# Designing a minibinder against a six-bladed beta-propeller

How does a small protein grip a surface where greasy and charged side chains lie side by side? Our target, a bacterial six-bladed beta-propeller, presents loops that mix phenylalanines and isoleucines with acidic and basic residues. A 79-residue minibinder meets them with its first helix and a C-terminal loop.

Target sequence: MTAKHFFLAALLALAAGGTAWADFGDGPGEFIFPSGIALDREGNIYVSEIGNDRIQKLDADQQGLNSWGRFGRDSADFDDPTALAFGPDGNLYIVDSGNRRVVVCDTAGNTLWHIPLPDSSKPWGIAFAAEYFYVSDRQNNQIYLFNQNRNLISALGQSGSLNGQFLQPKGLAADGNKRLYVVDAGNNRIQVFSPEGIFIRSWGGYGEGEGEFDNPGCIFSGPSGQLMITDSGNDRFQEFTAEGLFSSYGGGPGTEPGQFLNPNGIAIDSRGTLYIVDTDNHRIQVFSSQ

Starting binder: MKLILEPLSRKEAQVFAEKYAKKLEKNGLPAEVEGLDPADGKTYRFEVKLKNGEVKGEIIVPKEPNPLKKPKKEPWDYL

The two are predicted to dock like this:
């Protein structure tokens, strides 16, 4: 499958009904308000759950393999875990929003260290680039920039609606062309920056139309540079080119396969399988061309 | 604090109210959640009360969507 046909394969899988299951709960394979998602090379799925204050590891068939965390402030606790991603060291970086830190774990769930964030912050999203990683702060309306030694080196943005300003920024992504993508959720738009924070472009606006958003959540940069964004308030996802040109969308409100309620986490694996965290349906939906 | 949220099921609304009580306890304010069932059947209502009886929060969740269109706000954004 070429990169130009990646979205078509995901759309055809959505039309075929996809695969969705899980019950509301705290057991293996169950979720309460799942939020972020990350995938390892073996096809294991890692999901943060705001409602259970845990990370759940599942296999490719969504069987619960392991889970860790509970509500609290101790070393292995979470309070509203949101985005998570694998760093270049192969470890899982988890935004522990209510404790204003990033928790770093191995793939077995052992806590390795913490990265503190400002005391007034409400962090949400995380993304890795070659030399940096970024954490969004929806309280102070900034994006924190960290170097490869995990030190905070600067903060981007301020409150507002002008270029380079934010209102409740959420999801983050970086691509292989050294672009940082920011879901500027309160402004219902996507903003694009250089790695050091120079504004490049933006697109969006409030609405239900193509290229419009209602409180968008997460963003994923695919292998061809395509952008997949959960348009959470519109209960759908949208695809764009790396330049911000609308390509397609999928979903709509509901509980049936291919429908969503407040979707957030989104990811695509190396085989083109699309994973969407269907937050308010307490499930992960999986759409495969295979 | 008085919050009027987007429509949720009763189980979902209770999870939100319990999280607020846990956050108060984490900050040294042990609290409990009490569900209230208004007679009109149009809302789910929860009070989050400290052990001394002080109500720190009132959480109201409508069963029906608001017909006026507004940007949606996720309930966790309030915490």
């Amino acid at each position: 499958m070429t990169a130009k046909h990646f979205f078509l394969a995901a759309l055809l899988a959505l039309a075929a009904g996809g695969t969705a299951w899980a019950d509301f709960g705290d057991g293996p394979g169950e979720f309460i308000f799942p939020s972020g998602i990350a995938l390892d090379r073996e096809g294991n799925i890692y999901v943060s759950e705001i409602g259970n204050d845990r990370i759940q590891k599942l296999d490719a068939d969504q069987q619960g393999l392991n889970s860790w965390g509970r509500f609290g402030r101790d070393s292995a606790d979470f309070d509203d875990p949101t985005a998570l991603a694998f760093g270049p060291d192969g470890n899982l970086y988890i935004v522990d929003s209510g404790n204003r830190r990033v928790v770093v774990c191995d793939t077995a769930g052992n806590t390795l260290w913490h990265i503190p964030l400002p005391d007034s912050s409400k962090p949400w999203g995380i993304a890795f680039a070659a030399e940096y990683f970024y954490v969004s702060d929806r309280q102070n309306n900034q994006i924190y920039l960290f170097n490869q030694n995990r030190n905070l080196i600067s903060a981007l943005g301020q409150s507002g609606s002008l270029n380079g300003q934010f209102l409740q920024p959420k999801g983050l992504a970086a691509d292989g062309n050294k672009r940082l993508y920011v879901v500027d959720a309160g402004n219902n738009r996507i903003q694009v920056f250089s790695p050091e924070g120079i504004f490049i472009r933006s697109w969006g606006g409030y609405g239900e139309g193509e290229g419009e958003f209602d409180n968008p959540g997460c963003i994923f940069s695919g292998p061809s540079g395509q952008l997949m964004i959960t348009d959470s308030g519109n209960d759908r996802f949208q695809e764009f080119t790396a330049e911000g040109l609308f390509s397609s969308y999928g979903g709509g409100p509901g509980t049936e396969p291919g429908q969503f309620l407040n979707p957030n986490g989104i990811a695509i694996d190396s085989r083109g399988t699309l994973y969407i965290v269907d937050t308010d349906n307490h499930r992960i939906q999986v759409f495969s061309s295979q | 604090m008085k919050l009027i949220l987007e429509p949720l099921s009763r189980k979902e609304a209770q999870v939100f109210a319990e999280k607020y009580a846990k956050k108060l306890e984490k900050n040294g304010l042990p609290a409990e959640v009490e569900g209230l069932d208004p007679a009109d059947g149009k809302t789910y209502r929860f009070e989050v009360k400290l052990k001394n009886g002080e109500v720190k929060g009132e959480i109201i969740v409508p069963k029906e969507p608001n017909p006026l269109k507004k940007p949606k706000k996720e309930p966790w954004d309030y915490l």

Every structure and binding effect described here is a computational prediction, not a measurement. Each variant makes substitutions in the incumbent, the best binder so far.

## 1. Lys11 to Leu

Does the Lys11 to Leu variant retain less affinity than the starting binder?

Result: No, it is predicted to hold more, and it becomes the incumbent.

Both side chains rest against target Phe24 from the helix. Leucine plausibly suits that ring by offering hydrocarbon without a charge to keep hydrated. Distant changes may contribute too: binder Leu68 now meets target Pro253, and binder Lys70 pairs with target Asp235.

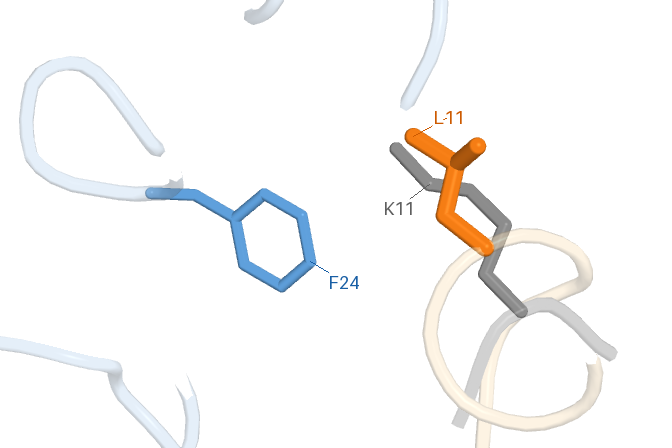
Lys11 to Leu beside target Phe24, with the old side chain gray, the new one orange and the target blue. These views use one predicted model apiece and draw its polar contacts as dashes; a bond that most other predictions lack is treated as absent in the text.

## 2. Ser9 to Thr, Lys19 to Asn, Lys22 to Trp

Are these substitutions together positive, negative or null for affinity?

Result: Strongly negative, by prediction. The incumbent stays.

No reliable binding arrangement emerges. In the incumbent, Ser9 has no steady partner, Lys19 and Lys22 lean on target Phe71, and Lys19 forms salt bridges with target Asp53 and Asp80. Neutral asparagine cannot replace those bridges, a likely cause, though the substitutions are not separated.

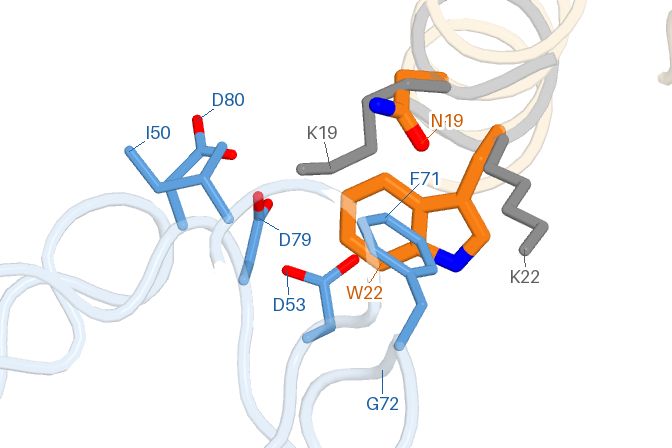
Lys19 to Asn and Lys22 to Trp, overlaid on the incumbent's pose near target Asp53, Phe71 and Asp80.

## 3. Tyr78 to Glu

Which way does Tyr78 to Glu shift affinity?

Result: Downward; predicted affinity drops, so tyrosine stays.

Neither residue at this loop position steadily touches the target. Binder Leu68 loses target Pro253 while binder Asp77 gains a salt bridge to target Lys170, leaving no clear explanation.

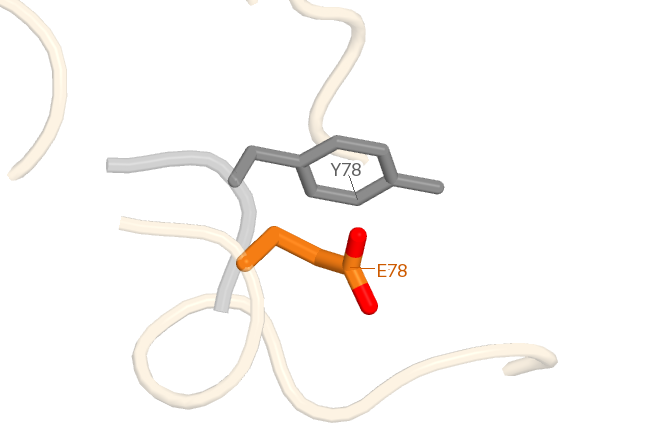
Tyr78 to Glu, with no target residue close enough to draw.

## 4. Ala39 to Ser

If the binder carries Ala39 to Ser, does binding strengthen?

Result: No, modelled binding stays about the same, and the incumbent stands.

This loop position has no lasting target contact before or after, so the added hydroxyl presumably has little to offer.

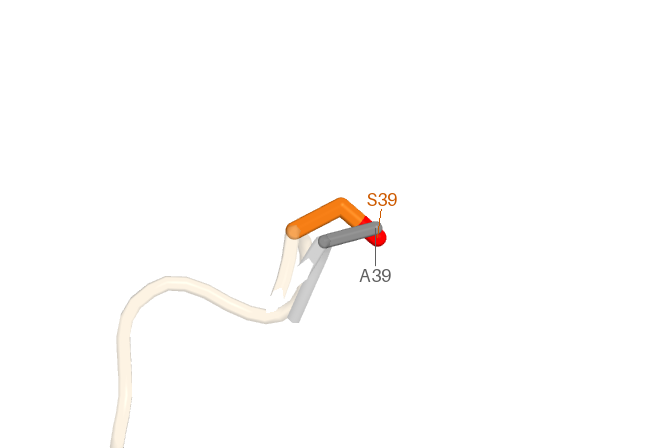
Ala39 to Ser, with no target residue within drawing range.

## 5. Lys22 to Arg, Asn27 to Asp, Asp40 to Tyr

Does this variant retain less affinity than the incumbent?

Result: Yes, it is predicted to retain less, and is set aside.

Arg22 preserves the contact with target Phe71, and position 40 remains unengaged. Asp27 forms a salt bridge with target Arg73, which asparagine only grazes. These contacts do not explain the loss, but notice that a new salt bridge guarantees no gain.

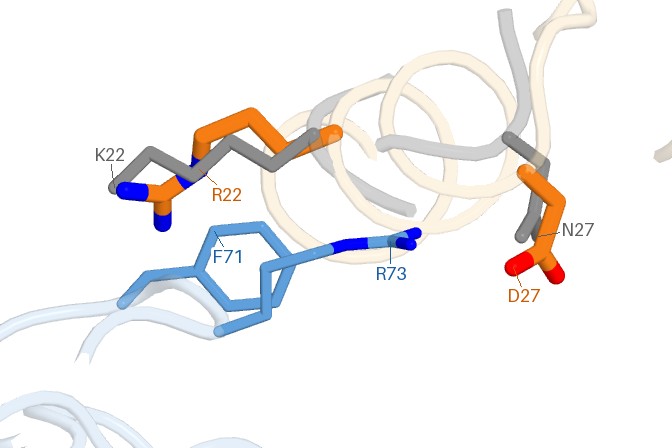
Lys22 to Arg and Asn27 to Asp beside target Phe71 and Arg73.

## 6. Lys19 to Tyr

How would you rate Lys19 to Tyr for affinity: positive, negative or null?

Result: Negative, with a large computed loss. Lysine stays.

The variant cannot be placed on the target with confidence. Lysine bridges target Asp53 and Asp80 and hydrogen-bonds to the backbone of target Ile50. A bulky, neutral ring probably cannot serve that arrangement.

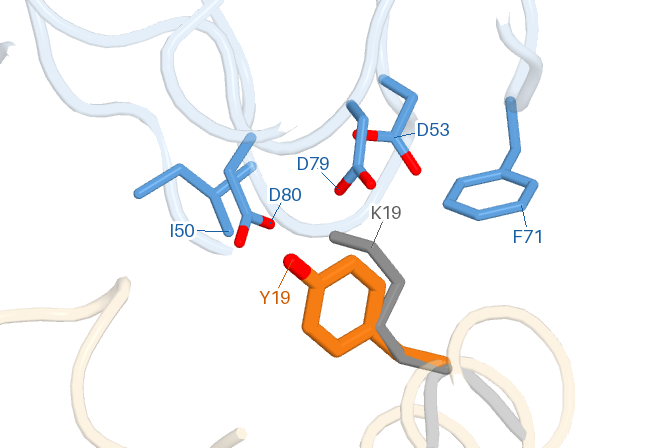
Lys19 to Tyr, overlaid on the incumbent's pose near target Ile50, Asp53 and Asp80.

## 7. Lys19 to His

In which direction does Lys19 to His move affinity?

Result: Downward, and steeply, in the prediction. The incumbent holds.

Histidine touches and hydrogen-bonds to target Asp80, but the salt bridges vanish, along with the contacts to target Ile50 and Phe71. Histidine is shorter and mostly neutral. Taken with asparagine and tyrosine, it suggests that this position needs a positive charge with reach.

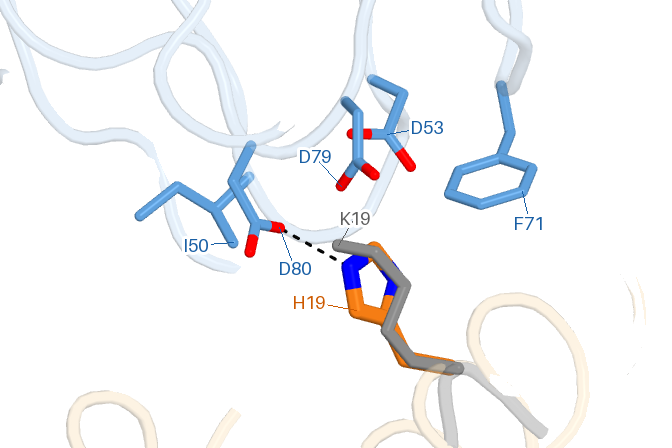
Lys19 to His among target Ile50, Asp53, Phe71 and Asp80.

## 8. Lys26 to Glu

Would Lys26 to Glu make binding stronger?

Result: No, it is expected to weaken greatly, so lysine remains.

Lysine on the helix pairs with target Asp79 and hydrogen-bonds to target Asn99 and the Gly98 backbone. Glutamate trades these for a salt bridge with target Arg73, while bringing negative charge near Asp79. The lost network and the repulsion apparently outweigh the new pairing.

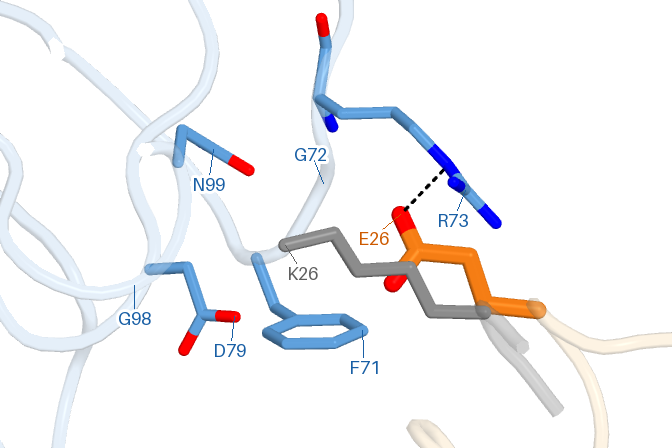
Lys26 to Glu among target Arg73, Asp79, Gly98 and Asn99.

## 9. Asn27 to Tyr

Does Asn27 to Tyr leave the binder with less affinity?

Result: Yes, far less is predicted. Asparagine stays.

Asparagine grazes target Arg73; tyrosine also brushes target Gly98 and Arg100, without gripping any of them. The binder shifts on the target, perhaps because the larger ring fits poorly.

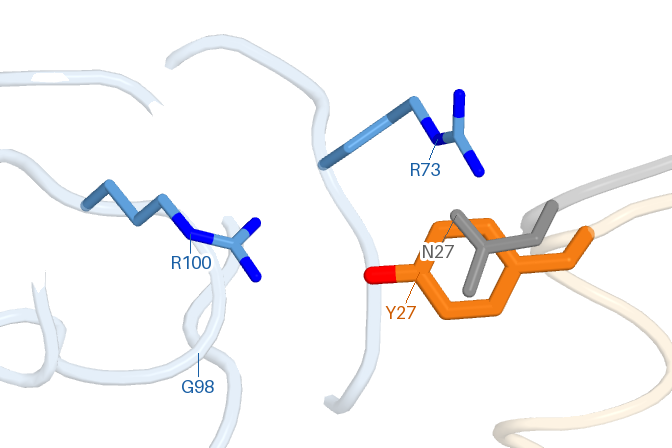
Asn27 to Tyr near target Arg73, Gly98 and Arg100.

## 10. Leu68 to Lys

Is Leu68 to Lys positive, negative or null for affinity?

Result: Negative, as modelled. The incumbent is unchanged.

Leucine in this loop lies against target Pro253, whereas lysine finds no steady partner and the binder moves. Losing that nonpolar contact is a reasonable explanation, despite new contacts along the helix.

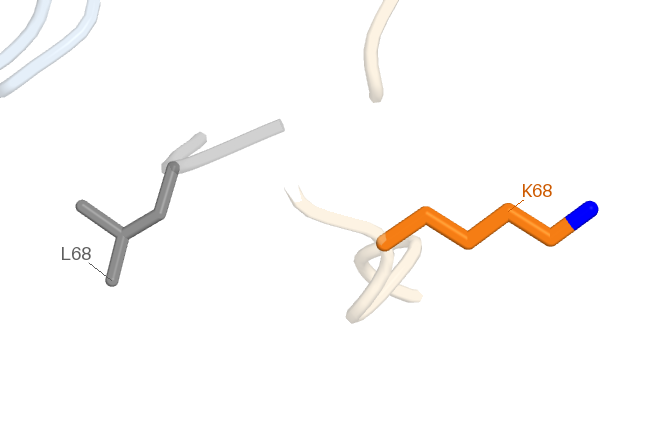
Leu68 to Lys, with the old binder overlaid on the new pose and no target residue near enough to draw.

## 11. Pro7 to Asn

Which way do you expect Pro7 to Asn to shift affinity?

Result: Upward; predicted affinity rises, and this variant becomes the incumbent.

Neither residue holds a steady target contact, so the interface does not explain the gain. Replacing proline may free the loop's backbone, but that is conjecture.

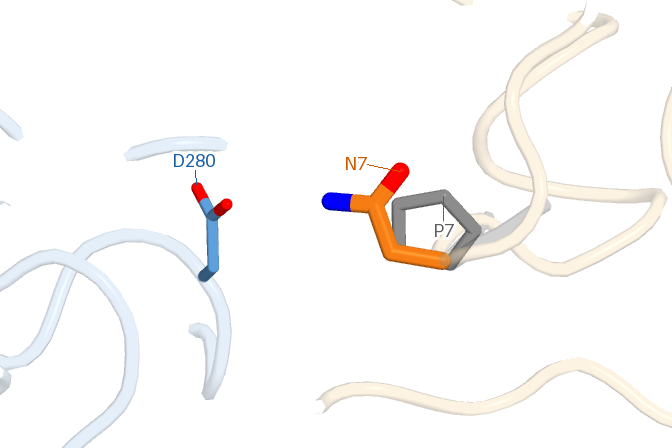
Pro7 to Asn, shown with target Asp280.

## 12. Ser9 to Thr, Glu74 to Asp, Pro75 to Leu

If the binder carries all three, does binding get stronger?

Result: Yes, it is predicted to strengthen, and all three join the incumbent.

Glu74 hydrogen-bonds to target Asn262 but lies near the like charge of target Asp280. The shorter Asp74 instead pairs with target Lys170 and hydrogen-bonds to target Asn215. Leu75 settles against target Phe33, where proline has no stable contact, and position 9 stays unengaged. Better charge pairing and added packing may both help, but neither is tested alone.

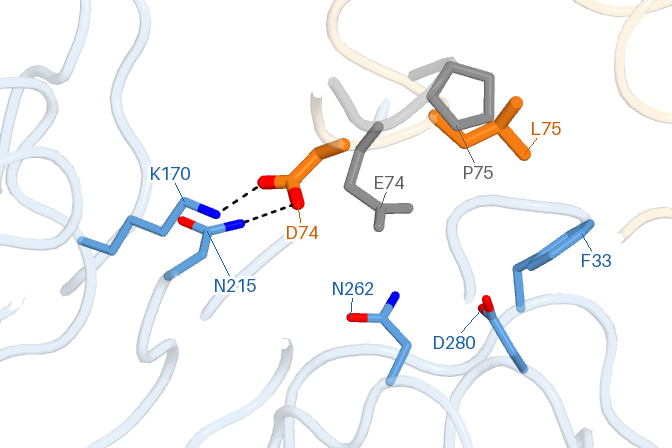
Glu74 to Asp and Pro75 to Leu near target Phe33, Lys170, Asn215, Asn262 and Asp280.

## 13. Pro67 to Ile

Does the Pro67 to Ile variant retain less affinity than the incumbent?

Result: No, computed affinity is about the same. Proline stays.

Proline rests on target Leu261, while isoleucine only skims it and target Thr255. Binder Lys70 swaps target Asp235 for Asp214. This loop seems to tolerate some rearrangement.

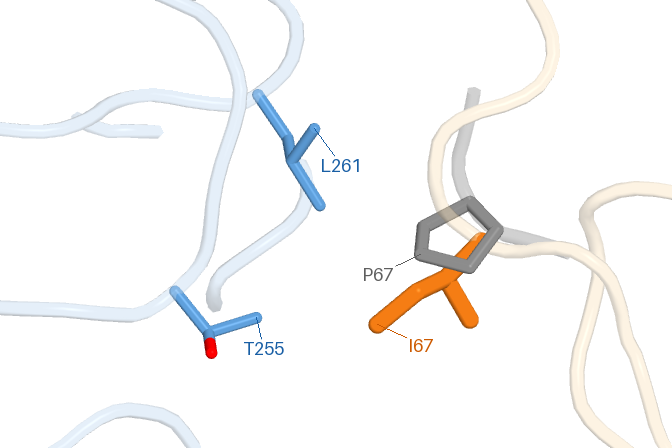
Pro67 to Ile beside target Thr255 and Leu261.

## 14. Glu12 to Leu, Lys22 to Tyr, Lys26 to Leu

How does this combination rate for affinity: positive, negative or null?

Result: The prediction is sharply negative, and none is kept.

The variant has no dependable placement. In the incumbent, Glu12 touches target Phe33 and hydrogen-bonds to target His282, Lys22 meets target Phe71, and Lys26 pairs with target Asp79. Leucine side chains can supply neither polar link. Variant 8 makes the loss of Lys26 a suspect, though all three substitutions may contribute.

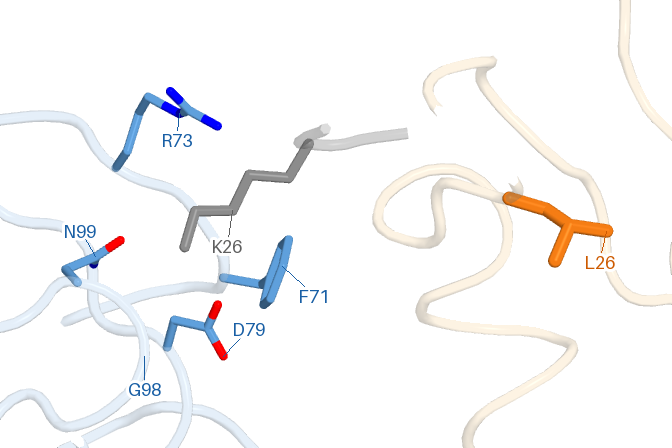
Lys26 to Leu, overlaid on the incumbent's pose near target Phe71, Arg73 and Asp79.

## 15. Val15 to Trp

In which direction does Val15 to Trp shift affinity?

Result: Downward; affinity is predicted to fall, so valine remains.

Valine nestles against target Ile32 and Phe33. Tryptophan keeps both, reaches target Gly51 and hydrogen-bonds to its backbone. The added contacts do not explain a loss. Perhaps the bulk strains the fit, since binder Asp74 also exchanges target Asn215 for Asn262.

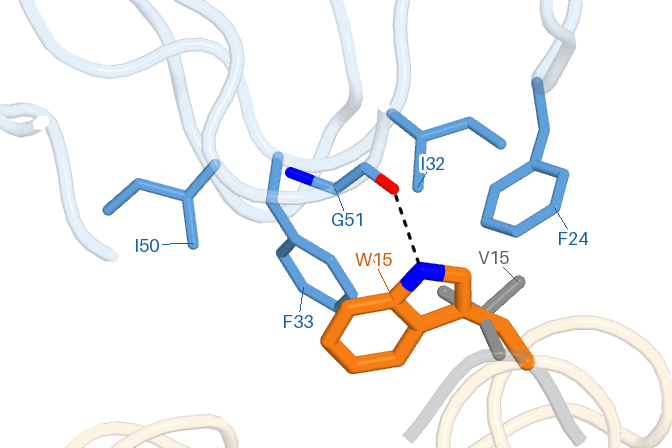
Val15 to Trp near target Ile32, Phe33 and Gly51.

## What this target wants

The best design is variant 12, predicted to bind far better than the start. It carries Pro7 to Asn, Ser9 to Thr, Lys11 to Leu, Glu74 to Asp and Pro75 to Leu.

Final binder: MKLILENLTRLEAQVFAEKYAKKLEKNGLPAEVEGLDPADGKTYRFEVKLKNGEVKGEIIVPKEPNPLKKPKKDLWDYL

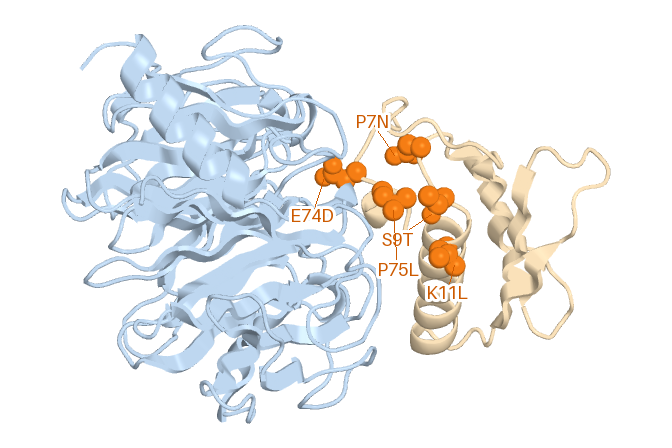
The final complex, with the target pale blue, the binder pale orange and the changed side chains as orange spheres.

On the binder's helix, the predictions favor lysines at 19 and 26, which join Lys23 in facing target Asp53, Asp79 and Asp80. They also favor modest aliphatic side chains: Leu11 against target Phe24, and Val15 against target Ile32 and Phe33.

In the binder's loops, they favor Leu68 against target Pro253 and, tested only in combination, a short acid at 74 near target Lys170 with leucine at 75 on target Phe33. Asn7 and Tyr78 are preferred for unclear reasons.

They disfavor removing the positive charge at binder position 19 or 26, adding it at 68, or placing large aromatic rings at 15 or 27.